The starting design was a 63-residue minibinder against a STAS/SEC14 domain-containing protein from Agarivorans.

Target sequence: MEIEGTGPWNLEQMEESGGAAAPILDQLLDSPWGVLATFHGETFYTEDAANQLIEWLKVEKQRGRVATALILTHASVPELAKWHLSQIYIQAGETVQIFTDKGEALSWLKQKIAEYEQQAAFEDHL

Starting binder: SSPAERLAHYEFLLSIVQITFRESKKAGTLDKDGARKVIHELMDLAEDSAEVNRELREILAQV

The two are predicted to dock like this:
């Protein structure tokens, strides 16, 4: 799954995005999947928006979400953007990594999905 | 950019640090090395604001 957005975000913007994503999530049928997220500008969530994101990530991880690859552009302090977003995803228990190259991001996601499938297949045959 | 625009920008960035620090500390997931790096980078960026630097030093002392 690929998403794109421009920060900053508040709770109303998060709820509108979640409503738009719900039909797509229903079609995934709990098969393993990854997210490529391209975020522009000041990639900052308000406190209530961040808490909502954490709750959604926890639900999505129960429904086959394996990993998130982030591409960040045009942040005024890239290290702050990286730290802010990483702290949210880590709090949700998400496997997250930040990239500058989309090809590397997609390769990393494919690897994380394959690792998840291999582990699940191994556990099923014990 | 004007001094008022720079100060508003510094205050916005400071608010991101404050929120991220507070929530991560409460959750017990704070990346302390990341926090120190970010706070020092912001102190250098906002060196012309003594008040913003004072607030950043207060956060840094809690890391």
């Amino acid at each position: 799954m690929e998403i794109e957005g421009t920060g900053p975000w508040n709770l109303e913007q998060m709820e509108e995005s979640g409503g738009a994503a719900a039909p797509i999530l229903d079609q995934l049928l709990d098969s393993p999947w990854g997210v490529l997220a391209t975020f522009h500008g000041e990639t900052f969530y308000t406190e209530d928006a961040a808490n909502q994101l954490i709750e959604w990530l926890k639900v999505e991880k129960q429904r086959g979400r394996v990993a998130t690859a982030l591409i960040l552009t045009h942040a005024s302090v890239p290290e702050l953007a990286k730290w802010h977003l990483s702290q949210i995803y880590i709090q949700a228990g998400e496997t997250v990594q930040i990239f500058t190259d989309k090809g590397e991001a997609l390769s990393w996601l494919k690897q994380k999905i394959a690792e998840y499938e291999q582990q699940a297949a191994f556990e099923d045959h014990l | 950019s004007s001094p008022a625009e720079r100060l508003a920008h510094y205050e916005f960035l400071l608010s991101i640090v404050q929120i991220t620090f507070r929530e991560s500390k409460k959750a017990g997931t704070l990346d302390k090395d990341g926090a120190r790096k970010v706070i020092h980078e912001l102190m250098d960026l906002a060196e012309d604001s003594a008040e913003v630097n004072r607030e950043l030093r207060e956060i840094l002392a809690q890391v």

All structures and changes in binding described here were predicted by a computational model, and none was observed in an experiment.

Two binder helices and the loop between them lay against a helical stretch of the target carrying E79, L80, W83, H84, Q87, I90 and Q91. Helix 1 also reached the target's E42, F44 and E47. The loop sat by target Q87 and I90, and helix 2 covered target V77, E79, L80 and W83. Each round made one or two replacements in the binder, always starting from the best design so far.

## Round 1: R22K/A35K

In helix 1, R22 formed a salt bridge with target E47, and in helix 2, A35 rested against target W83. With lysine at both positions, the design ranked far worse than the start and was dropped. The model could not place it on the target with confidence. Lysine may have paired less well with E47, or its charge may have been unwelcome beside W83, but the two effects could not be separated.

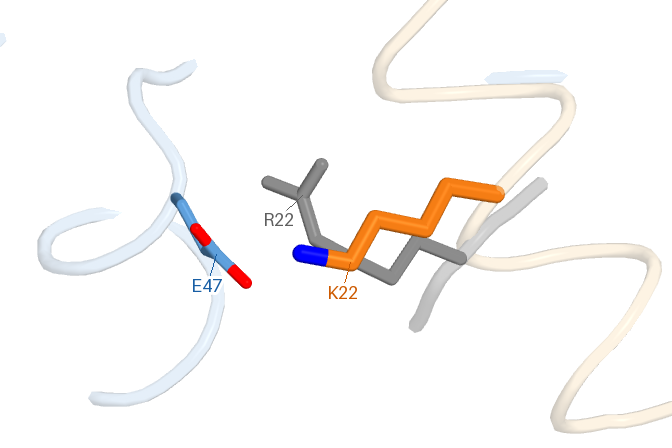
R22K is shown beside target E47, with the old side chain in gray, the new one in orange and the target residue in blue. The close-ups each come from a single predicted structure, whose polar contacts are dashed; some don't hold up in repeat predictions, and the text doesn't count them.

## Round 2: F12D

F12D put a small acid in place of a helix 1 ring that lay against target E42 and F44. The ranking hardly moved, and the start remained the best design so far. D12 made no lasting contact with the target, which suggested that the ring's packing had contributed little.

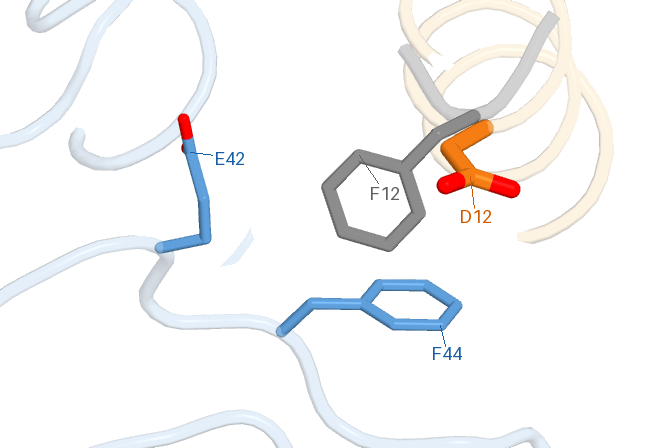
F12D is shown with target E42 and F44.

## Round 3: L13R/A35G

L13 in helix 1 touched target L80, while A35 touched target W83. By the model, the double replacement was far less likely to bind, and it was set aside. No reliable pose emerged. Arginine would have brought a charge to a hydrophobic patch, while glycine would have removed a methyl group and could have loosened helix 2. Either or both might have been responsible.

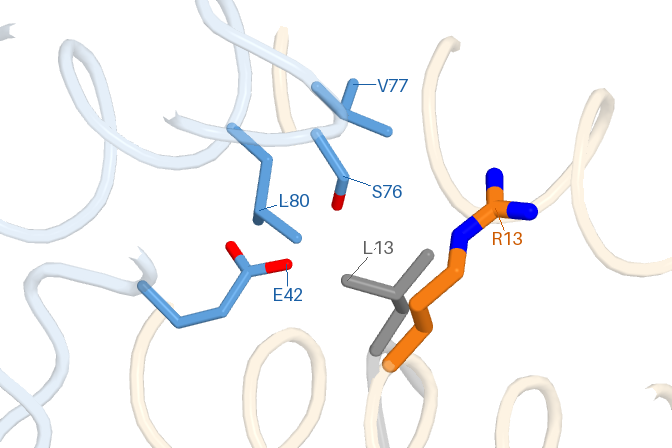
L13R is shown with target E42, S76, V77 and L80, with the variant laid onto the earlier design's pose.

## Round 4: L45V

L45, in helix 2, only grazed target V77. Shortening it to valine left the design about level with the start, so leucine stayed. V45 did settle against V77, but this small hydrophobic contact at the edge of the site apparently counted for little.

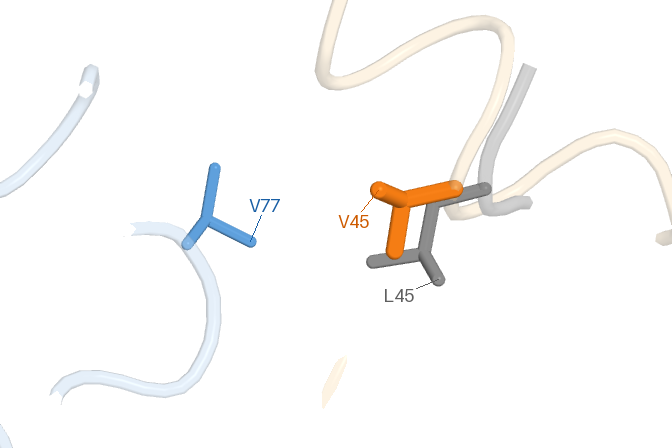
L45V is shown with target V77.

## Round 5: V17M/T20V

Both positions lay in helix 1. V17 touched target L80, and T20 sat against target W83 and Q87 while hydrogen bonding to H84. The variant was about as likely to bind as the start, by the model, and was not kept.

M17 still met L80, and V20 lay against L80, W83 and H84 without the hydrogen bond. Binder F21 and S24 gained contacts with target W83, and binder H9 bonded to target E42, but binder L13, I16 and I19 each lost some packing. The gains and losses may have roughly cancelled.

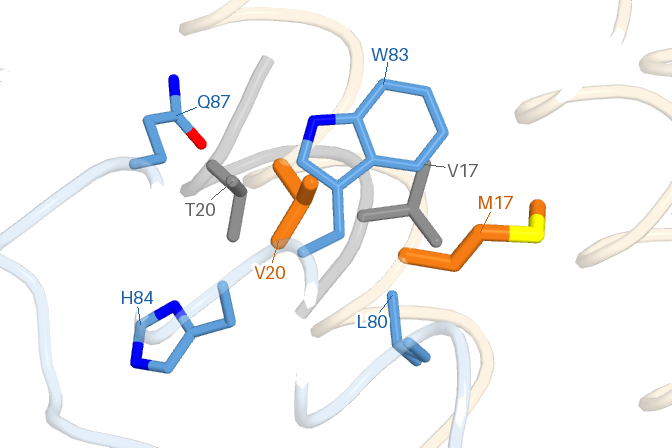
V17M/T20V is shown with target L80, W83, H84 and Q87.

## Round 6: E23T/T29V

E23 in helix 1 sat close to another acid, target E47. In the loop, T29 touched target I90 and hydrogen bonded through its backbone to target Q87. This pair of replacements ranked better and gave a new best design so far.

T23 rested against E47 and hydrogen bonded to target Q91, and binder S24 gained a bond to Q91 too. V29 kept the backbone bond and lay against both I90 and Q91, although binder V17 and S24 lost some packing. Relief of charge repulsion was a plausible reason for the gain, as was a more hydrophobic partner for I90. Neither replacement was tested alone.

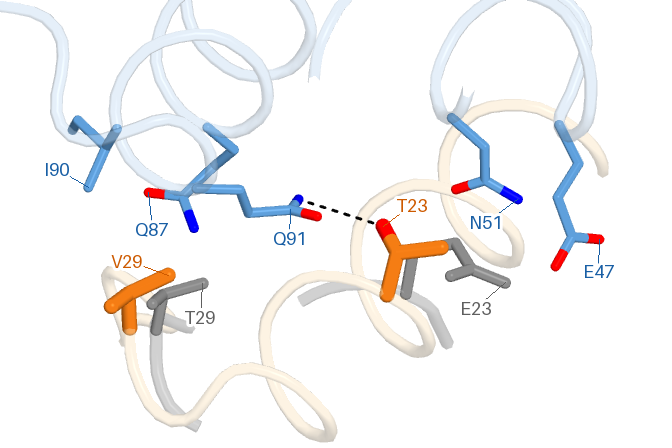
E23T/T29V is shown with target E47, N51, Q87, I90 and Q91.

## Round 7: A35P

Proline replaced the helix 2 alanine that faced target W83. The result ranked worse than the round 6 design, and alanine was retained. P35 still touched W83, but the backbone of binder D31 lost its hydrogen bond to that residue, binder V29 left target Q91, and some helix 1 contacts shifted. Proline has a constrained backbone and no amide hydrogen, so it may have distorted the beginning of helix 2 and the adjoining loop.

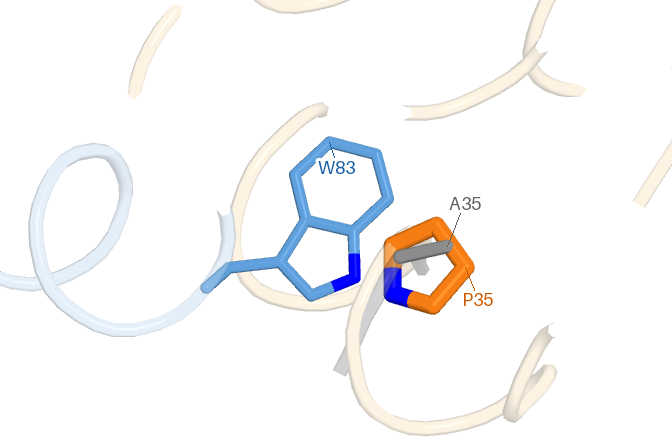
A35P is shown with target W83.

## Round 8: I19R/S24Y

In helix 1, I19 lay against target E47, and S24 hydrogen bonded to target Q87 and Q91. The model rated the variant far less likely to bind, and neither replacement was carried forward.

R19 found no stable partner despite the nearby acid. Y24 leaned on Q87 without either of serine's hydrogen bonds. Binder T23 also lost its bond to Q91, and binder V29 came away from target I90. The large ring may have disrupted this polar cluster, though arginine could have shared the blame.

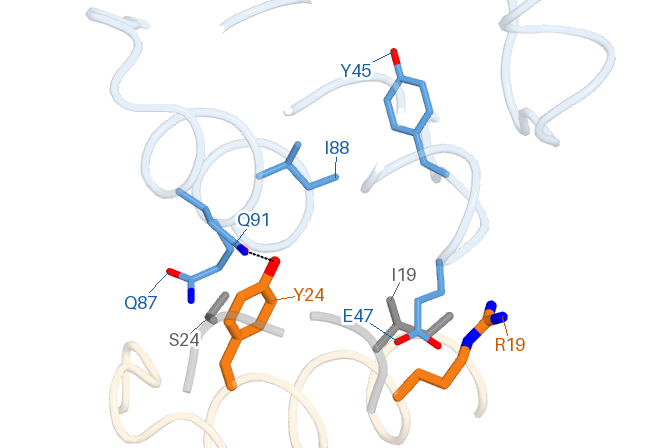
I19R/S24Y is shown with target Y45, E47, Q87, I88 and Q91.

## Round 9: I19S

The same isoleucine beside target E47 was next changed to serine, with nothing else altered. This design ranked better, and I19S joined E23T/T29V in the best design so far.

S19 still touched E47. Farther along the helix, binder H9 gained packing and a hydrogen bond with target E42, and binder F12 reached target P8. A small polar side chain probably suited the acid's surroundings better than a hydrophobic one, and it may have let helix 1 settle differently.

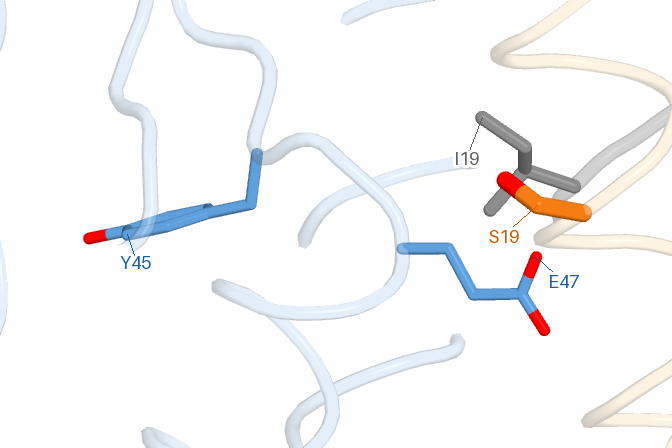
I19S is shown with target Y45 and E47.

## Round 10: V17L/V38A

V17 in helix 1 met target L80, and V38 in helix 2 touched target E79, L80 and W83. Enlarging the first and trimming the second made the design more likely to bind, by the model. Both replacements were carried forward.

L17 stayed on L80, while A38 kept L80 and W83 but no longer reached E79. No new contact accounted for the gain. The two helices may have fitted around L80 more comfortably, and both new residues generally favor a helix more than valine does.

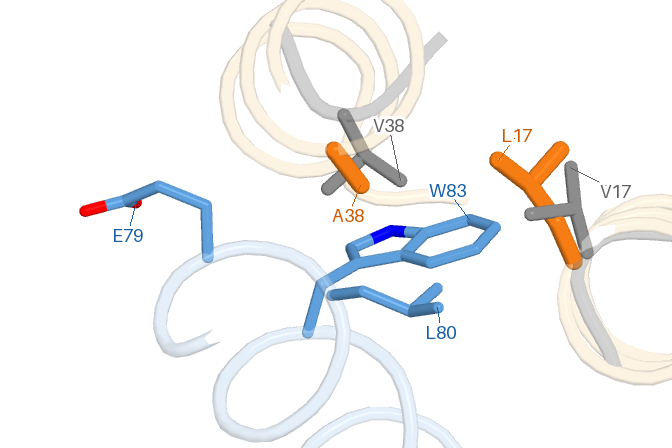
V17L/V38A is shown with target E79, L80 and W83.

## Round 11: F21E/A27E

Two helix 1 residues became glutamate: F21, which only brushed target W83, and A27, which only brushed target Q91. The variant ranked far worse than the round 10 design and was discarded.

Neither glutamate held a contact with the target, the binder shifted its pose, and binder L13 lost target V77. Such faint original contacts hardly explained so large a drop. F21 may have supported the binder's own fold, or the added negative charge may have been unfavorable near an already acidic site.

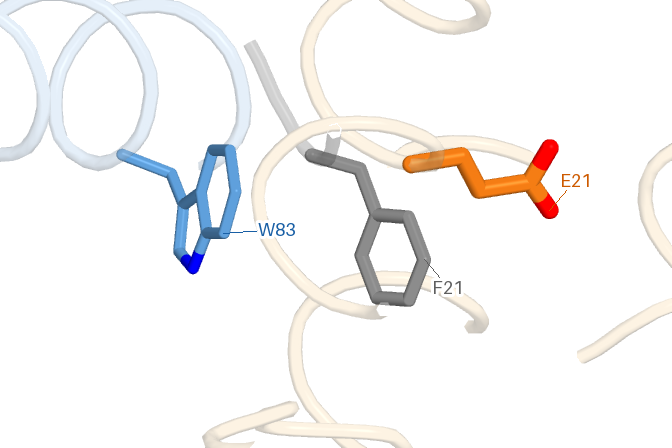
F21E is shown with target W83.

## Round 12: S24D/L30V

S24 hydrogen bonded to target Q87 and Q91, and the loop residue L30 lightly touched target W83 and Q87. Replacing both gave a design that ranked worse, so the round 10 design stood.

D24 kept both hydrogen bonds, but V30 had no stable contact. The backbone of binder D31 lost its bonds to W83 and Q87, and Q91 now met binder A27 instead of V29. A displaced loop seemed the likely cost, though either replacement could have moved it.

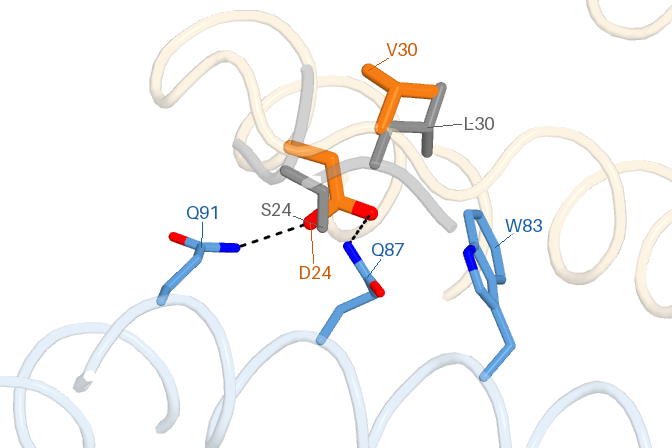
S24D/L30V is shown with target W83, Q87 and Q91.

## Round 13: A35L

Leucine took the place of the alanine against target W83. By the model, binding was about as likely as before, and A35 stayed. L35 made the same contact, so the position evidently had room for a larger side chain. This suggested that bulk alone had not been the problem in the earlier lysine and proline variants.

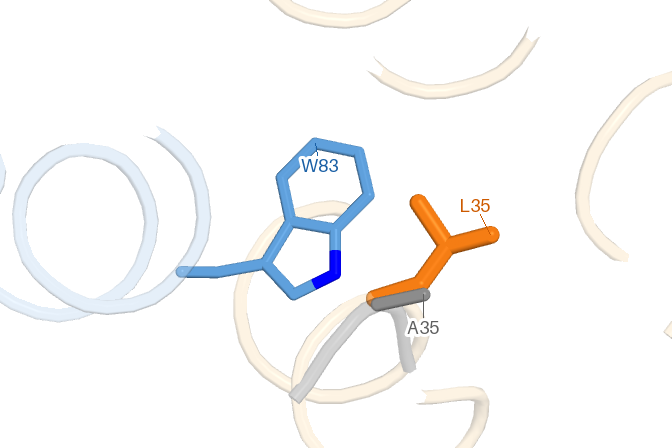
A35L is shown with target W83.

## Round 14: G34E

G34, early in helix 2, made only marginal contact with target W83. Glutamate there brought no real change in rank and was not adopted. E34 lay against W83, as did binder L30, but binder D31 lost its hold on that ring. Binder E34 and E41 also both sat near the negative charge of target E79. The added packing may have been offset by these costs.

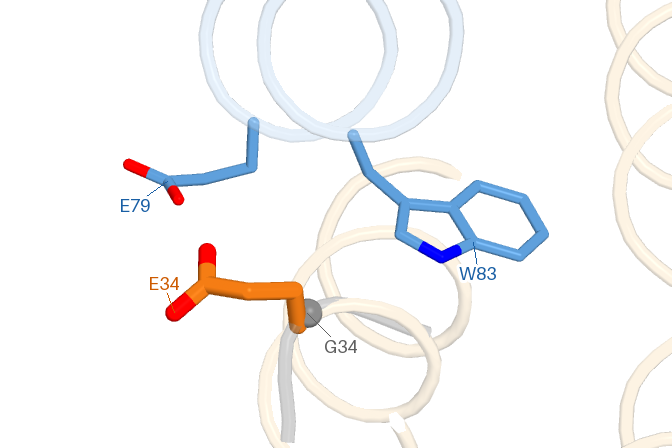
G34E is shown with target E79 and W83.

## Round 15: H9R/K37A

H9 in helix 1 touched and hydrogen bonded to target E42, while K37 in helix 2 lay along target E79. The variant ranked about even with the best design so far and did not replace it. R9 formed a salt bridge with E42 and a hydrogen bond to target S76, and A37 still touched E79. Gaining a positive charge near one acid may have balanced losing one near another, or neither position mattered much.

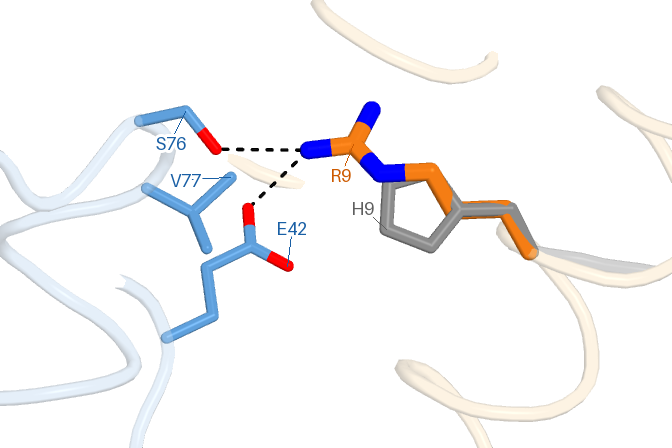
H9R is shown with target E42, S76 and V77.

## Round 16: L17W/L45V

L17 sat against target L80, and L45 was just within reach of target V77. The model found the double replacement about equally likely to bind, and both leucines were kept. W17 spanned target L80 and W83, while V45 remained at the fringe of V77. Binder K37 lost target E79 and binder A38 lost W83, so the large ring may have won its extra contact at the expense of helix 2.

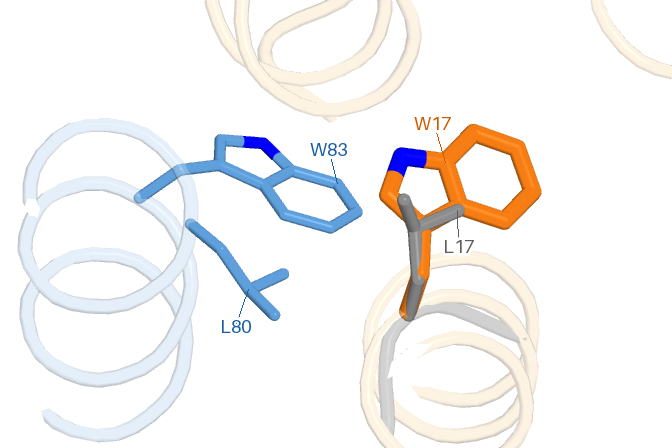
L17W is shown with target L80 and W83.

## The final design

The best design overall came from round 10. It carried V17L/I19S/E23T/T29V/V38A, ranked far better than the start and had a confidently predicted interface.

Final binder: SSPAERLAHYEFLLSILQSTFRTSKKAGVLDKDGARKAIHELMDLAEDSAEVNRELREILAQV

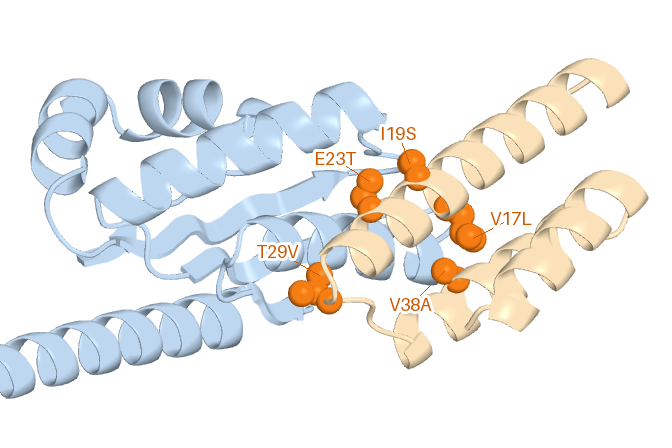
The whole final complex is shown with the target in pale blue, the binder in pale orange and the side chains that differ from the start as orange spheres.

The predictions favored a hydrophobic center, with binder L13, L17 and A38 around target L80, binder L13 and I16 on target F44, and binder T20, A35 and A38 against target W83. Extra bulk brought no further benefit: alanine sufficed at binder position 35, and a variant with tryptophan at 17 did no better than the design with leucine. Binder positions 12 and 45 were indifferent to the replacements tried.

Beside target E47, Q87 and Q91, the model favored small, neutral, polar side chains at binder positions 19, 23 and 24, with R22 supplying a salt bridge to E47. It also favored a loop that held binder V29 against target I90 and Q91 and kept its backbone hydrogen bonds to target W83 and Q87.

The predictions argued directly against proline at binder position 35. Less certainly, because these were tested only in pairs, they argued against a charge at 13, acids at 21, 23 and 27, arginine at 19, lysine at 22, tyrosine or aspartate at 24, valine at 30, and lysine or glycine at 35.